Reading an antibody interface with a Rieske domain-containing protein

The starting design is an antibody Fv that sits across several strands, a loop and a short helix of a Rieske domain-containing protein from the Terrabacteria group. Every structure and binding effect here is computed, and none is measured.

Target sequence: MYMSVSRSTYRHRLSSEDVRKTRILITKDAWKLFPGPGERVALRIGARRFDAEIKSERCACVPPEHEHYHLICPALKGQSGFKNGALVVIAKDSDGGYRFVEERG

Starting design: VH: EVQLVQSGAEVKKPGESLKISCKGSGYISPLDAIGWVRQMPGKGLEWMGMIQPFFGTTRYSPSFQGQVTISADKSITTAYLQWSSLKASDTAMYYCARADFSDSQGALDPWGQGTLVTVSS VL: DIVMTQTPLSSPVTLGQPASISCRSSQSLLNSFGDTNLSWLQQRPGQPPRLLIYKASNRASGVPDRFSGSGAGTDFTLKISRVEAEDVGVYYCMQSLQRPYTFGGGTKVEIK

Predicted starting complex, target first:
């Protein structure tokens, strides 16, 4: 699937930066699937629920000034499937929480 | 540089409706929130709530839930605070302020100049 | 709600002398990512509030270095190393860890 977002899912190929900084870039077409910056969310990885947060990062290196939007969850460090080049899926559940799902490569 | 400019002072009677505005200039990130803060005469600051216009999400302090409406226009550069039926106890200075969640973790900067609302018979 | 308690209520200061304002929160303001969601605001007479300090100790742009913030957890301090005439006003601490965001009651700084 080439779309980064569907009705309730976001698909993203992890970069080396995502893995190094333990974060998931959320592309602009998917921002509205997630709550705004400063909101805390639950991210389910397997059977466990972890704290995650939405953060933005300002960038002025190329005009006009713009922002990068990230899902931050320290529990992703060391998870299988959280590696450079992996295709991951973040699915929004009906209760408003989120699930991290890895896909076979 | 971001600046927030609020609509002018208002003198109203109890029971009247009112909508005041807060317009941003300069770069306004779709990820910014605009908060509203009340300062009653001679009193401190009270957070009323905020809106993230791009996301269409509004959060209210419990003390103000159902008492006011916070909204924004489609351009996401103007936020509004409105009452359907003013009370004399609504007499206060009302400030808008931008909440920056990228660096300052929700600190309020900049602030608008304030809108004085006077409600009396 | 997180309660923010400021002391003193009023701080008359001789021009050029230091001032120190305390703020205590009813619970820790440290978030799960290691940031402290505490800011300090200055409100000069007849003016809107102005951000001085964010994340407990970071000076906002354009704020003179005579202003400094410190503290962690539940106890925070704003210091003015040498009070100038323009520093007269009311100072507020504010927490943005959880909604509703809340302010301290304010500390009036005035020249005696």
């Amino acid at each position: 699937m080439y779309m980064s977002v569907s009705r309730s899912t976001y698909r993203h190929r992890l970069s080396s930066e995502d893995v190094r900084k333990t974060r998931i870039l959320i592309t602009k077409d998917a921002w509205k699937l997630f709550p705004g910056p400063g909101e805390r969310v639950a991210l389910r990885i397997g059977a466990r629920r972890f704290d995650a947060e939405i953060k933005s990062e300002r960038c002025a290196c190329v005009p006009p000034e713009h922002e990068h939007y990230h899902l931050i969850c320290p529990a992703l460090k060391g998870q299988s499937g959280f590696k450079n080049g992996a295709l991951v899926v973040i699915a929004k559940d009906s209760d408003g929480g989120y699930r991290f799902v890895e896909e076979r490569g | 540089e971001v600046q927030l400019v609020q609509s002018g002072a208002e003198v109203k009677k109890p029971g009247e409706s009112l909508k005041i505005s807060c317009k941003g200039s300069g770069y306004i990130s779709p990820l910014d929130a605009i908060g509203w803060v009340r300062q009653m005469p001679g009193k401190g600051l009270e957070w009323m709530g905020m809106i993230q216009p791009f996301f269409g999400t509004t959060r209210y302090s419990p003390s103000f839930q159902g008492q006011v409406t916070i909204s924004a226009d489609k351009s996401i550069t103007t936020a509004y605070l409105q009452w359907s039926s003013l009370k004399a106890s609504d007499t206060a200075m009302y400030y808008c302020a931008r909440a920056d969640f990228s660096d300052s973790q929700g600190a309020l900067d900049p602030w608008g100049q304030g809108t004085l609302v006077t409600v009396s018979s | 709600d997180i309660v923010m308690t400021q002391t003193p209520l009023s701080s008359p200061v001789t021009l050029g002398q230091p001032a120190s304002i305390s703020c205590r929160s009813s619970q820790s303001l440290l978030n799960s990512f290691g940031d402290t969601n505490l800011s300090w605001l200055q409100q000069r007479p007849g003016q809107p509030p102005r951000l001085l300090i964010y994340k407990a100790s970071n000076r906002a742009s354009g704020v003179p270095d005579r202003f400094s913030g410190s503290g962690a957890g539940t106890d925070f301090t704003l210091k003015i190393s040498r009070v100038e005439a323009e520093d007269v006003g009311v100072y507020y601490c504010m927490q943005s860890l959880q909604r509703p965001y809340t302010f301290g009651g304010g500390t009036k700084v005035e020249i005696k």

The prefixes H: and L: mark the binder's heavy and light chains, and unprefixed residues belong to the target. Numbering runs sequentially along each chain rather than following an antibody scheme.

H:Leu31, H:Phe54 and H:Phe55 gather around target Trp31, and H:Phe55 also covers Tyr69 and the loop from Pro35 to Pro37. H:Gln52 hydrogen bonds to that loop's backbone. Salt bridges join H:Arg59 and L:Arg99 to Glu39, H:Asp32 and H:Asp100 to Arg58, and L:Asp35 to Lys55, while L:Phe33 rests against Glu53 and Ile72. Each mutant is compared with its parent, the best design so far.

1. Does changing H:tyrosine 27 to glutamate, H:leucine 31 to tyrosine and H:phenylalanine 55 to tyrosine make the binder less effective? Prediction: Yes, far less effective. In the parent, H:Tyr27 touches Glu65, and the other two share the patch around Trp31 and Pro37. The mutant cannot be placed reliably on the target. Charge repulsion or crowding of the patch may contribute, but no single substitution can be blamed.

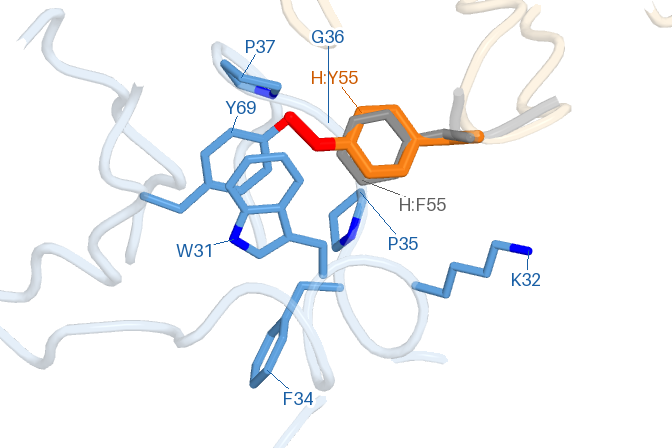
H:phenylalanine 55 to tyrosine near Trp31, Pro37 and Tyr69, with the old side chain gray, the new one orange and target residues blue. Throughout, dashed lines are the polar contacts of just the one model drawn; some don't hold up in repeat predictions, and the text doesn't count them.

2. Which way does H:phenylalanine 55 to histidine shift affinity? Prediction: Neither way; affinity is likely about unchanged, and the parent stays. Histidine still lies against Pro35, Gly36 and Tyr69, and it hydrogen bonds to Tyr69 and the backbones of Trp31 and Phe34. These bonds may offset the packing lost on Trp31 and Pro37.

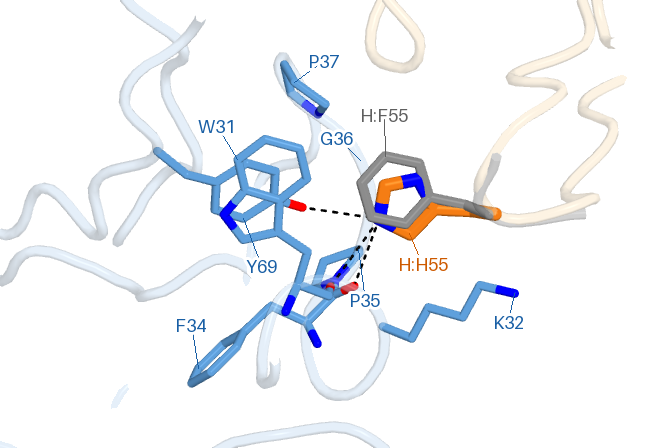
H:phenylalanine 55 to histidine, with target Trp31, Phe34, Pro35 and Tyr69.

3. Is binding lower or higher after changing H:proline 30 to tyrosine? Prediction: Neither; it is essentially the same, so proline remains. Proline only grazes Trp31, whereas tyrosine lies against both Trp31 and Lys28. H:Ser29 meanwhile loses its packing on Glu67, so the gain and loss may cancel.

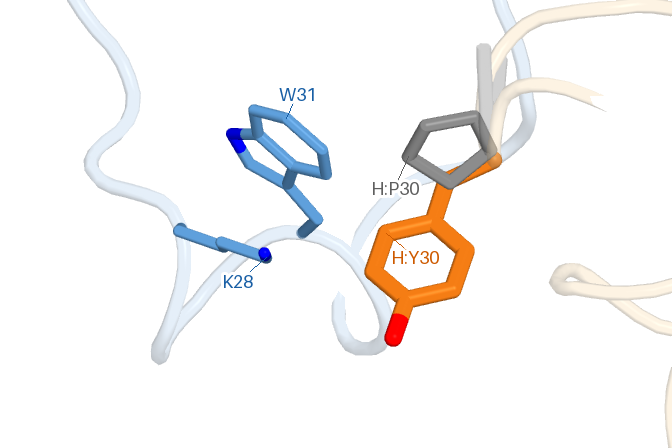
H:proline 30 to tyrosine, with target Lys28 and Trp31.

4. Is binding preserved on changing H:tyrosine 27 to lysine, H:phenylalanine 55 to asparagine and H:serine 102 to leucine? Prediction: No, it is greatly reduced. The original residues touch Glu65, the Trp31 patch and Ser56, respectively, and the mutant has no dependable pose. Losing the ring at H:55 is a plausible cause, though the other substitutions could matter as much.

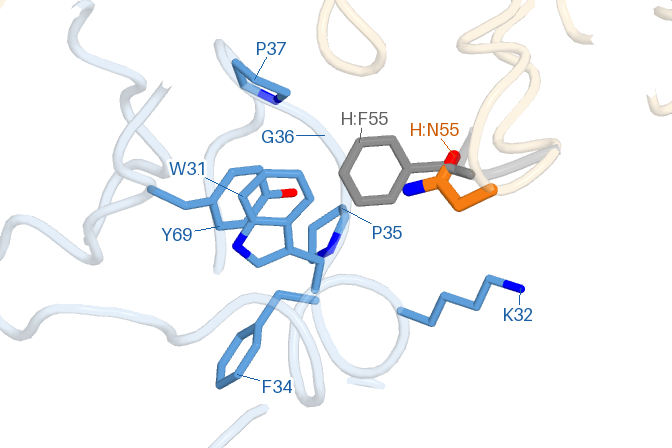
H:phenylalanine 55 to asparagine, with target Trp31, Pro37 and Tyr69.

5. Does changing H:glutamine 52 to lysine, H:phenylalanine 55 to histidine and L:arginine 99 to lysine weaken the binder? Prediction: Yes, it is less effective. In the parent these positions grip the loop from Pro35 to Glu39, but how the mutant sits is uncertain. Histidine alone is tolerated, which suggests that the cost lies with a lysine or with the combination.

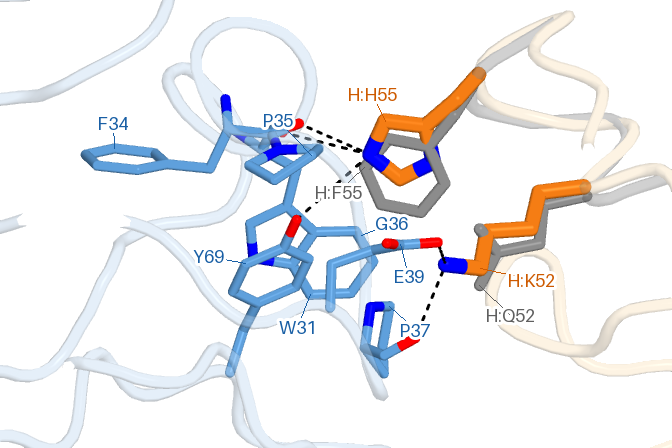
H:phenylalanine 55 to histidine and H:glutamine 52 to lysine, with target Trp31, Pro37 and Glu39.

6. In which direction does L:asparagine 31 to aspartate move affinity? Prediction: Sharply upward, and this mutant becomes the parent. Asparagine hardly reaches Arg40, while the similarly sized but negative aspartate forms a salt bridge with Lys55. The third heavy-chain loop also engages: H:Phe101 hydrogen bonds through its backbone to Ser56, H:Ser102 pairs backbone to backbone with Arg58, and H:Asp103 rests on Arg58. The benefit may come from both the charge pair and this altered seating.

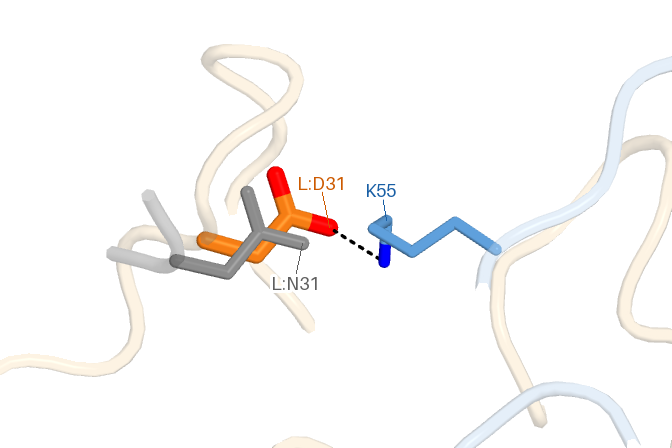
L:asparagine 31 to aspartate beside target Lys55, with the old binder laid onto the new pose.

7. Is binding lower or higher after changing H:threonine 57 to lysine? Prediction: Much lower. Threonine merely brushes Glu39, and lysine finds no lasting partner despite that nearby acid. Although H:Tyr27 and L:Asp35 gain polar contacts, the H:Ser102 backbone bond and H:Asp103 packing at Arg58 disappear. The local contacts do not explain so large a drop.

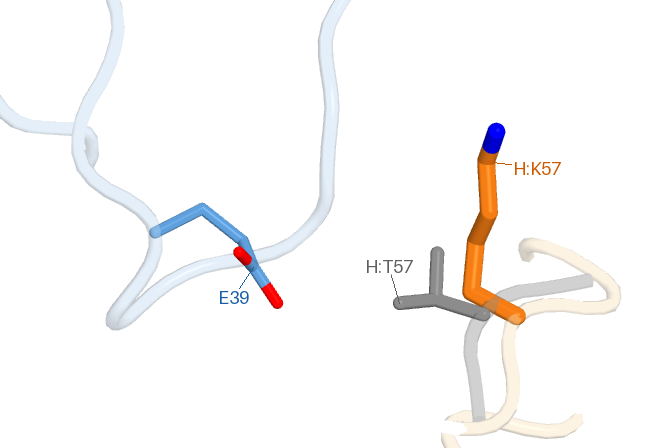
H:threonine 57 to lysine, with target Glu39.

8. Is binding preserved with L:aspartate 31 changed to tryptophan? Prediction: No, it is reduced. Tryptophan leans on Arg40 and hydrogen bonds to Glu53, but gives up the Lys55 salt bridge. The heavy chain also loses its backbone bonds to Ser56 and Arg58, suggesting that the bulky ring shifts how the binder sits.

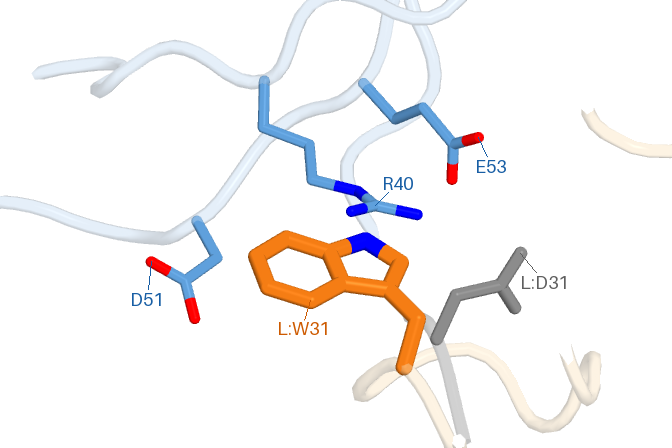
L:aspartate 31 to tryptophan near target Arg40 and Glu53, with the old binder laid onto the new pose.

9. Does H:leucine 31 to phenylalanine make the binder less effective? Prediction: Yes, less effective. The ring keeps leucine's contacts with Trp31, Pro37, Glu67 and Tyr69 and adds Ser56. However, H:Ser102 loses its backbone bond to Arg58, and H:Gln105 its bond to the Ser56 backbone. In this parent, the extra bulk seems to cost neighboring interactions.

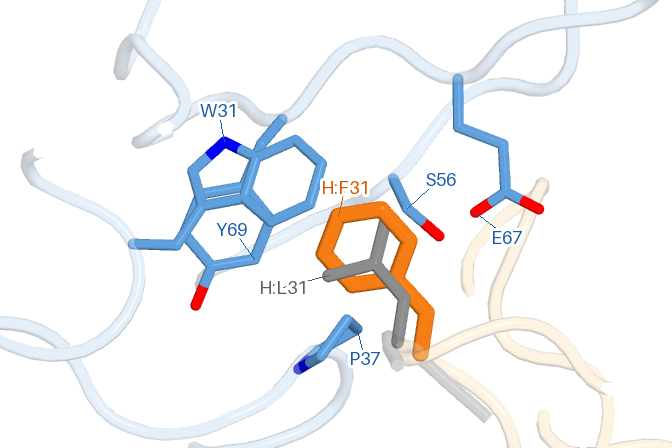
H:leucine 31 to phenylalanine, with target Trp31, Pro37, Ser56 and Tyr69.

10. Which way does affinity move on changing H:leucine 31 to valine, H:phenylalanine 101 to leucine and H:aspartate 103 to glutamate? Prediction: Downward; affinity likely drops. The shorter valine retains only Glu67, and H:Glu103 scarcely meets Arg58, where aspartate makes a salt bridge. H:Leu101 keeps the contacts with Pro37 and Ser56, so the other two substitutions are the likelier causes.

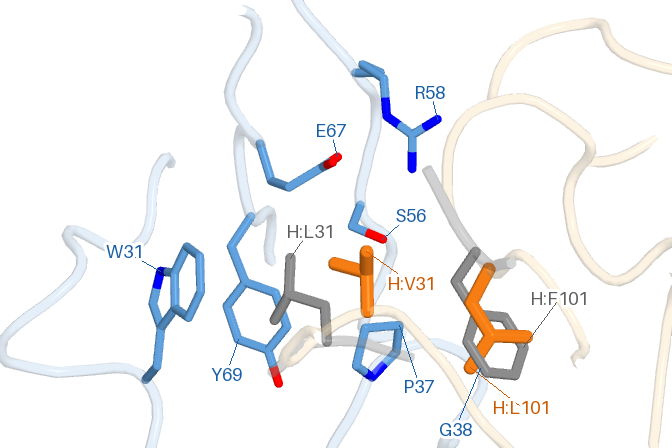
H:leucine 31 to valine and H:phenylalanine 101 to leucine, with target Trp31, Pro37, Ser56 and Glu67.

11. Is binding lower or higher after changing L:serine 32 to arginine? Prediction: Lower. Serine hydrogen bonds to Glu53. Arginine forms salt bridges with Asp51 and Glu53, but brings its positive charge close to Arg40. The bridge from L:Asp31 to Lys55 and the backbone pairing at Arg58 also go, and together these costs appear to outweigh the gains.

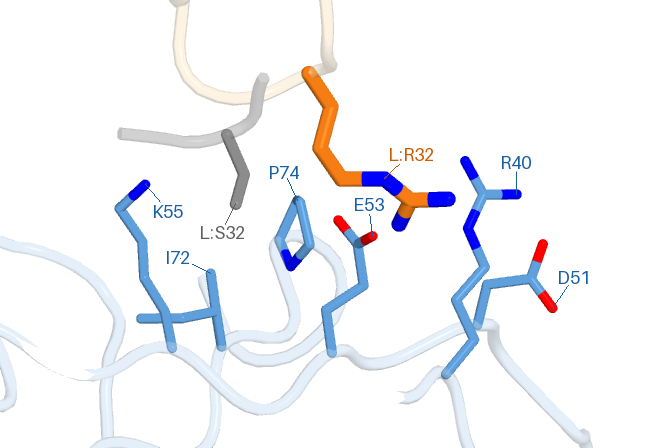
L:serine 32 to arginine, with target Arg40, Asp51 and Glu53.

12. Is binding preserved with H:aspartate 100 changed to asparagine? Prediction: Preserved and improved, making this the new parent. The salt bridge to Arg58 goes, and asparagine has no stable target contact. Elsewhere H:Ser102 gains a hydrogen bond to Glu67 and H:Phe55 reaches Phe34, while H:Phe101 loses its bond to Ser56. With H:Asp103 already paired to Arg58, another acid may be dispensable, though the contacts do not clearly explain the gain.

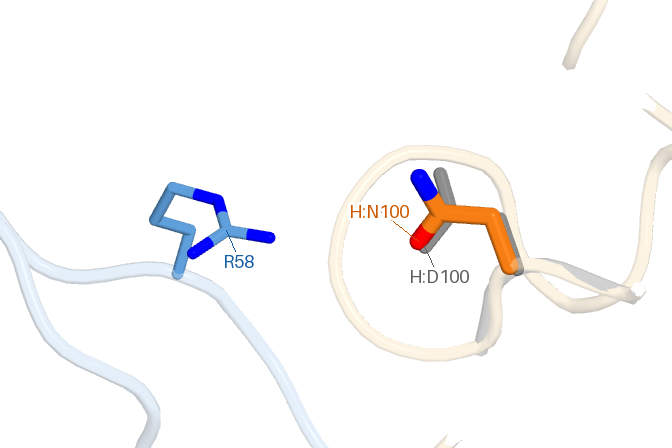
H:aspartate 100 to asparagine, with target Arg58.

13. Does H:phenylalanine 54 to glutamate leave the binder less effective? Prediction: Yes, less effective. Phenylalanine lies against Trp31 and Lys32 on the target's helix. Glutamate forms a salt bridge with Lys32 but leaves Trp31. A charge pair must compete with water, and here it probably cannot repay the lost aromatic packing.

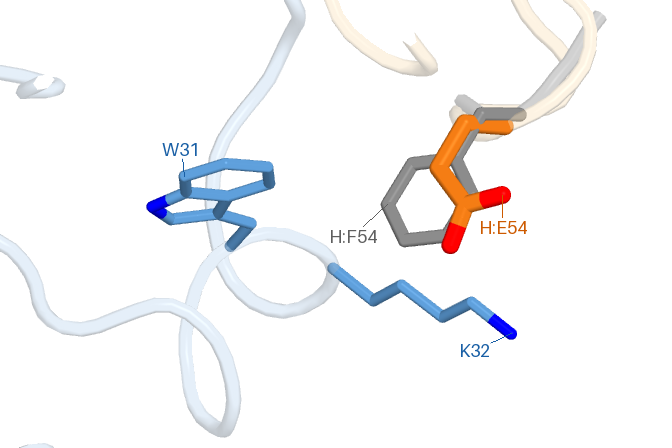
H:phenylalanine 54 to glutamate, with target Trp31 and Lys32.

14. In which direction does H:glutamine 52 to threonine shift affinity? Prediction: Steeply downward. Glutamine lies over Gly36 and hydrogen bonds to the Pro37 backbone, while threonine makes no persistent contact, presumably because it is too short. The H:Ser102 backbone bond and H:Asp103 packing at Arg58 are lost as well.

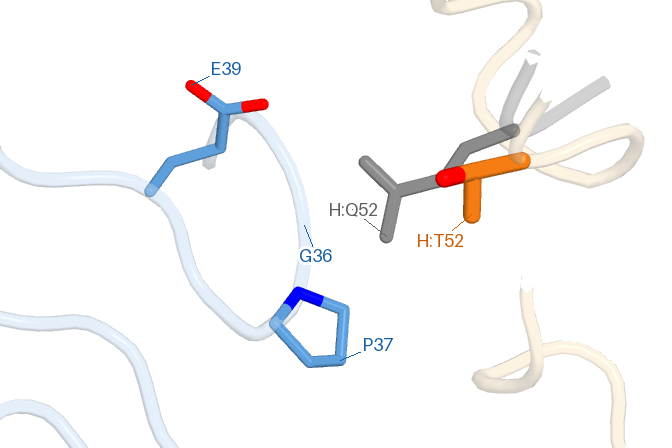
H:glutamine 52 to threonine, with target Gly36, Pro37 and Glu39.

15. Is binding lower or higher after changing H:leucine 31 to phenylalanine, L:aspartate 31 to threonine and L:arginine 99 to lysine? Prediction: Higher, and all three pass into the new parent. H:Phe31 adds Ser56 and His68 to leucine's contacts. L:Thr31 gives up the Lys55 bridge and only skims Glu53. L:Lys99 keeps the Glu39 bridge and bonds to the backbone of Gly38 instead of Pro37. H:Phe101 and L:Ser32 gain backbone hydrogen bonds to Ser56 and Glu53, respectively. Since H:Phe31 alone is unfavorable in an earlier parent, context seems to matter, and the credit belongs to the combination.

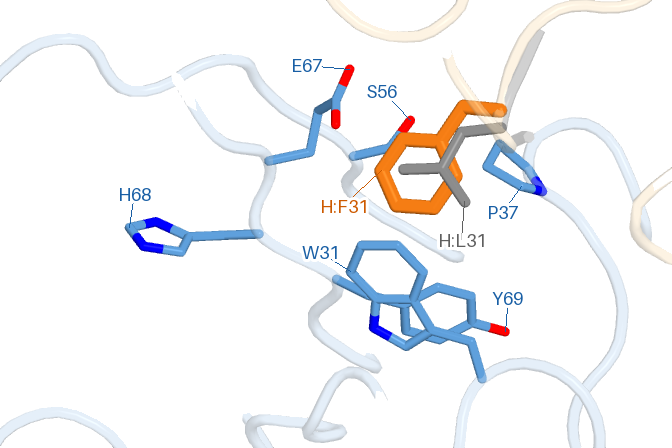
H:leucine 31 to phenylalanine, with target Trp31, Ser56, His68 and Tyr69.

16. Is binding preserved with L:serine 32 changed to threonine? Prediction: Yes, essentially preserved, and the parent keeps serine. Both residues hydrogen bond to Glu53 through backbone and side chain, while packing moves from Pro74 to Glu53. Their shared hydroxyl probably explains the similarity.

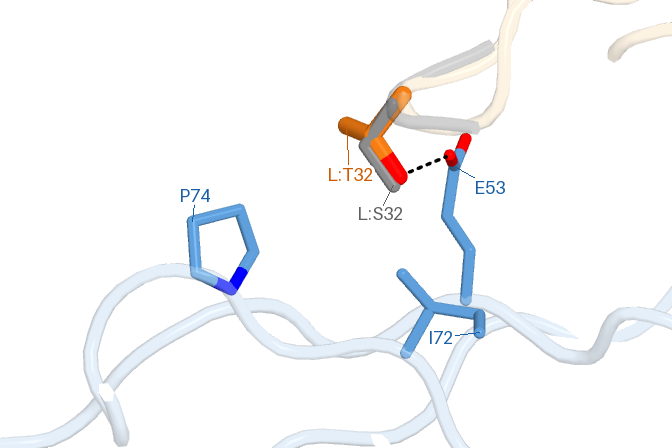
L:serine 32 to threonine, with target Glu53, Ile72 and Pro74.

17. Does L:phenylalanine 33 to lysine make the binder less effective? Prediction: Yes, far less effective. The ring spreads across Glu53, Ile54, Lys55 and Ile72 on the target's strands. Lysine retains only Lys55 and approaches the positive Arg23. Lost packing and charge repulsion likely act together.

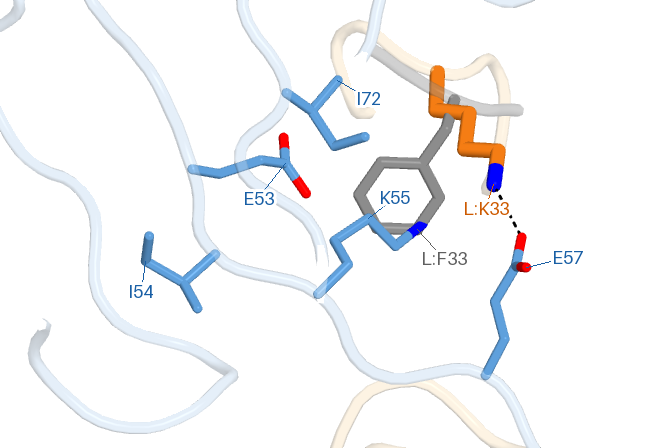
L:phenylalanine 33 to lysine, with target Glu53, Ile54, Lys55 and Ile72.

18. Which way does affinity shift on changing H:phenylalanine 55 to lysine, H:aspartate 103 to glycine and L:threonine 31 to aspartate? Prediction: Far downward. The mutant has no trustworthy pose from which to read contacts. It removes the ring covering the Trp31 patch and the acid paired with Arg58. These are likelier causes than replacing the lightly engaged L:Thr31 with a previously favorable aspartate, though the effects cannot be separated.

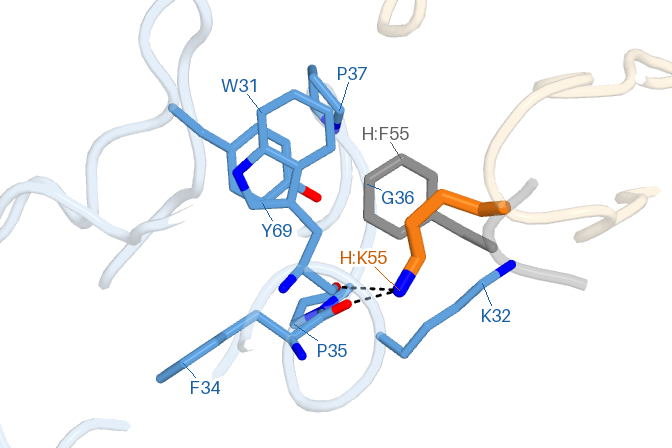
H:phenylalanine 55 to lysine, with target Trp31, Pro37 and Tyr69.

The best design overall is mutant 15, which has a confidently modelled interface and is predicted to bind far better than the start. It differs from the start by H:Phe31, H:Asn100, L:Thr31 and L:Lys99.

Final design: VH: EVQLVQSGAEVKKPGESLKISCKGSGYISPFDAIGWVRQMPGKGLEWMGMIQPFFGTTRYSPSFQGQVTISADKSITTAYLQWSSLKASDTAMYYCARANFSDSQGALDPWGQGTLVTVSS VL: DIVMTQTPLSSPVTLGQPASISCRSSQSLLTSFGDTNLSWLQQRPGQPPRLLIYKASNRASGVPDRFSGSGAGTDFTLKISRVEAEDVGVYYCMQSLQKPYTFGGGTKVEIK

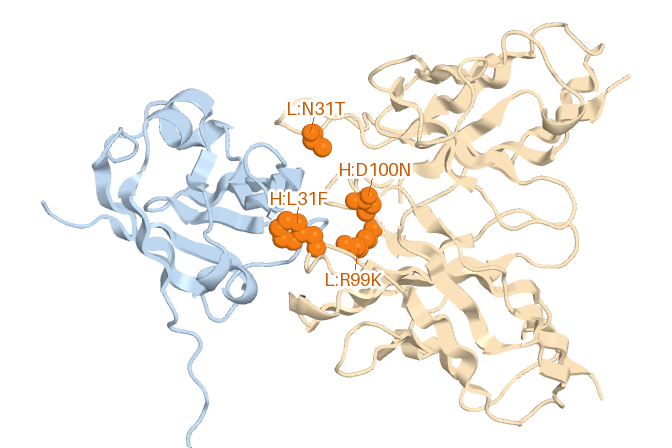
The whole final complex, with the target pale blue, the binder pale orange and side chains that differ from the start as orange spheres.

What does this target want from a binder? The predictions favor largely nonpolar cover over Trp31, Pro37 and Tyr69. That means phenylalanine at H:54, phenylalanine or histidine at H:55, and leucine or phenylalanine at H:31, depending on the rest of the design. They favor another aromatic ring at L:33, against the strands around Ile54 and Ile72.

Among polar contacts, they favor glutamine at H:52 to reach the Pro37 backbone, a small hydroxyl residue at L:32 for Glu53, and positive residues at H:59 and L:99 for Glu39. The better-ranked designs also hold Arg58 through the H:Ser102 backbone and H:Asp103, while H:100 does better as neutral asparagine. At L:31, aspartate is favored as a single substitution and threonine works in combination.

The predictions discourage trading the interface rings for charged side chains, shortening H:52, or placing lysine at H:57, tryptophan at L:31 or arginine at L:32. New local contacts often fail to raise predicted affinity when the backbone pairing with Arg58 is lost along the way.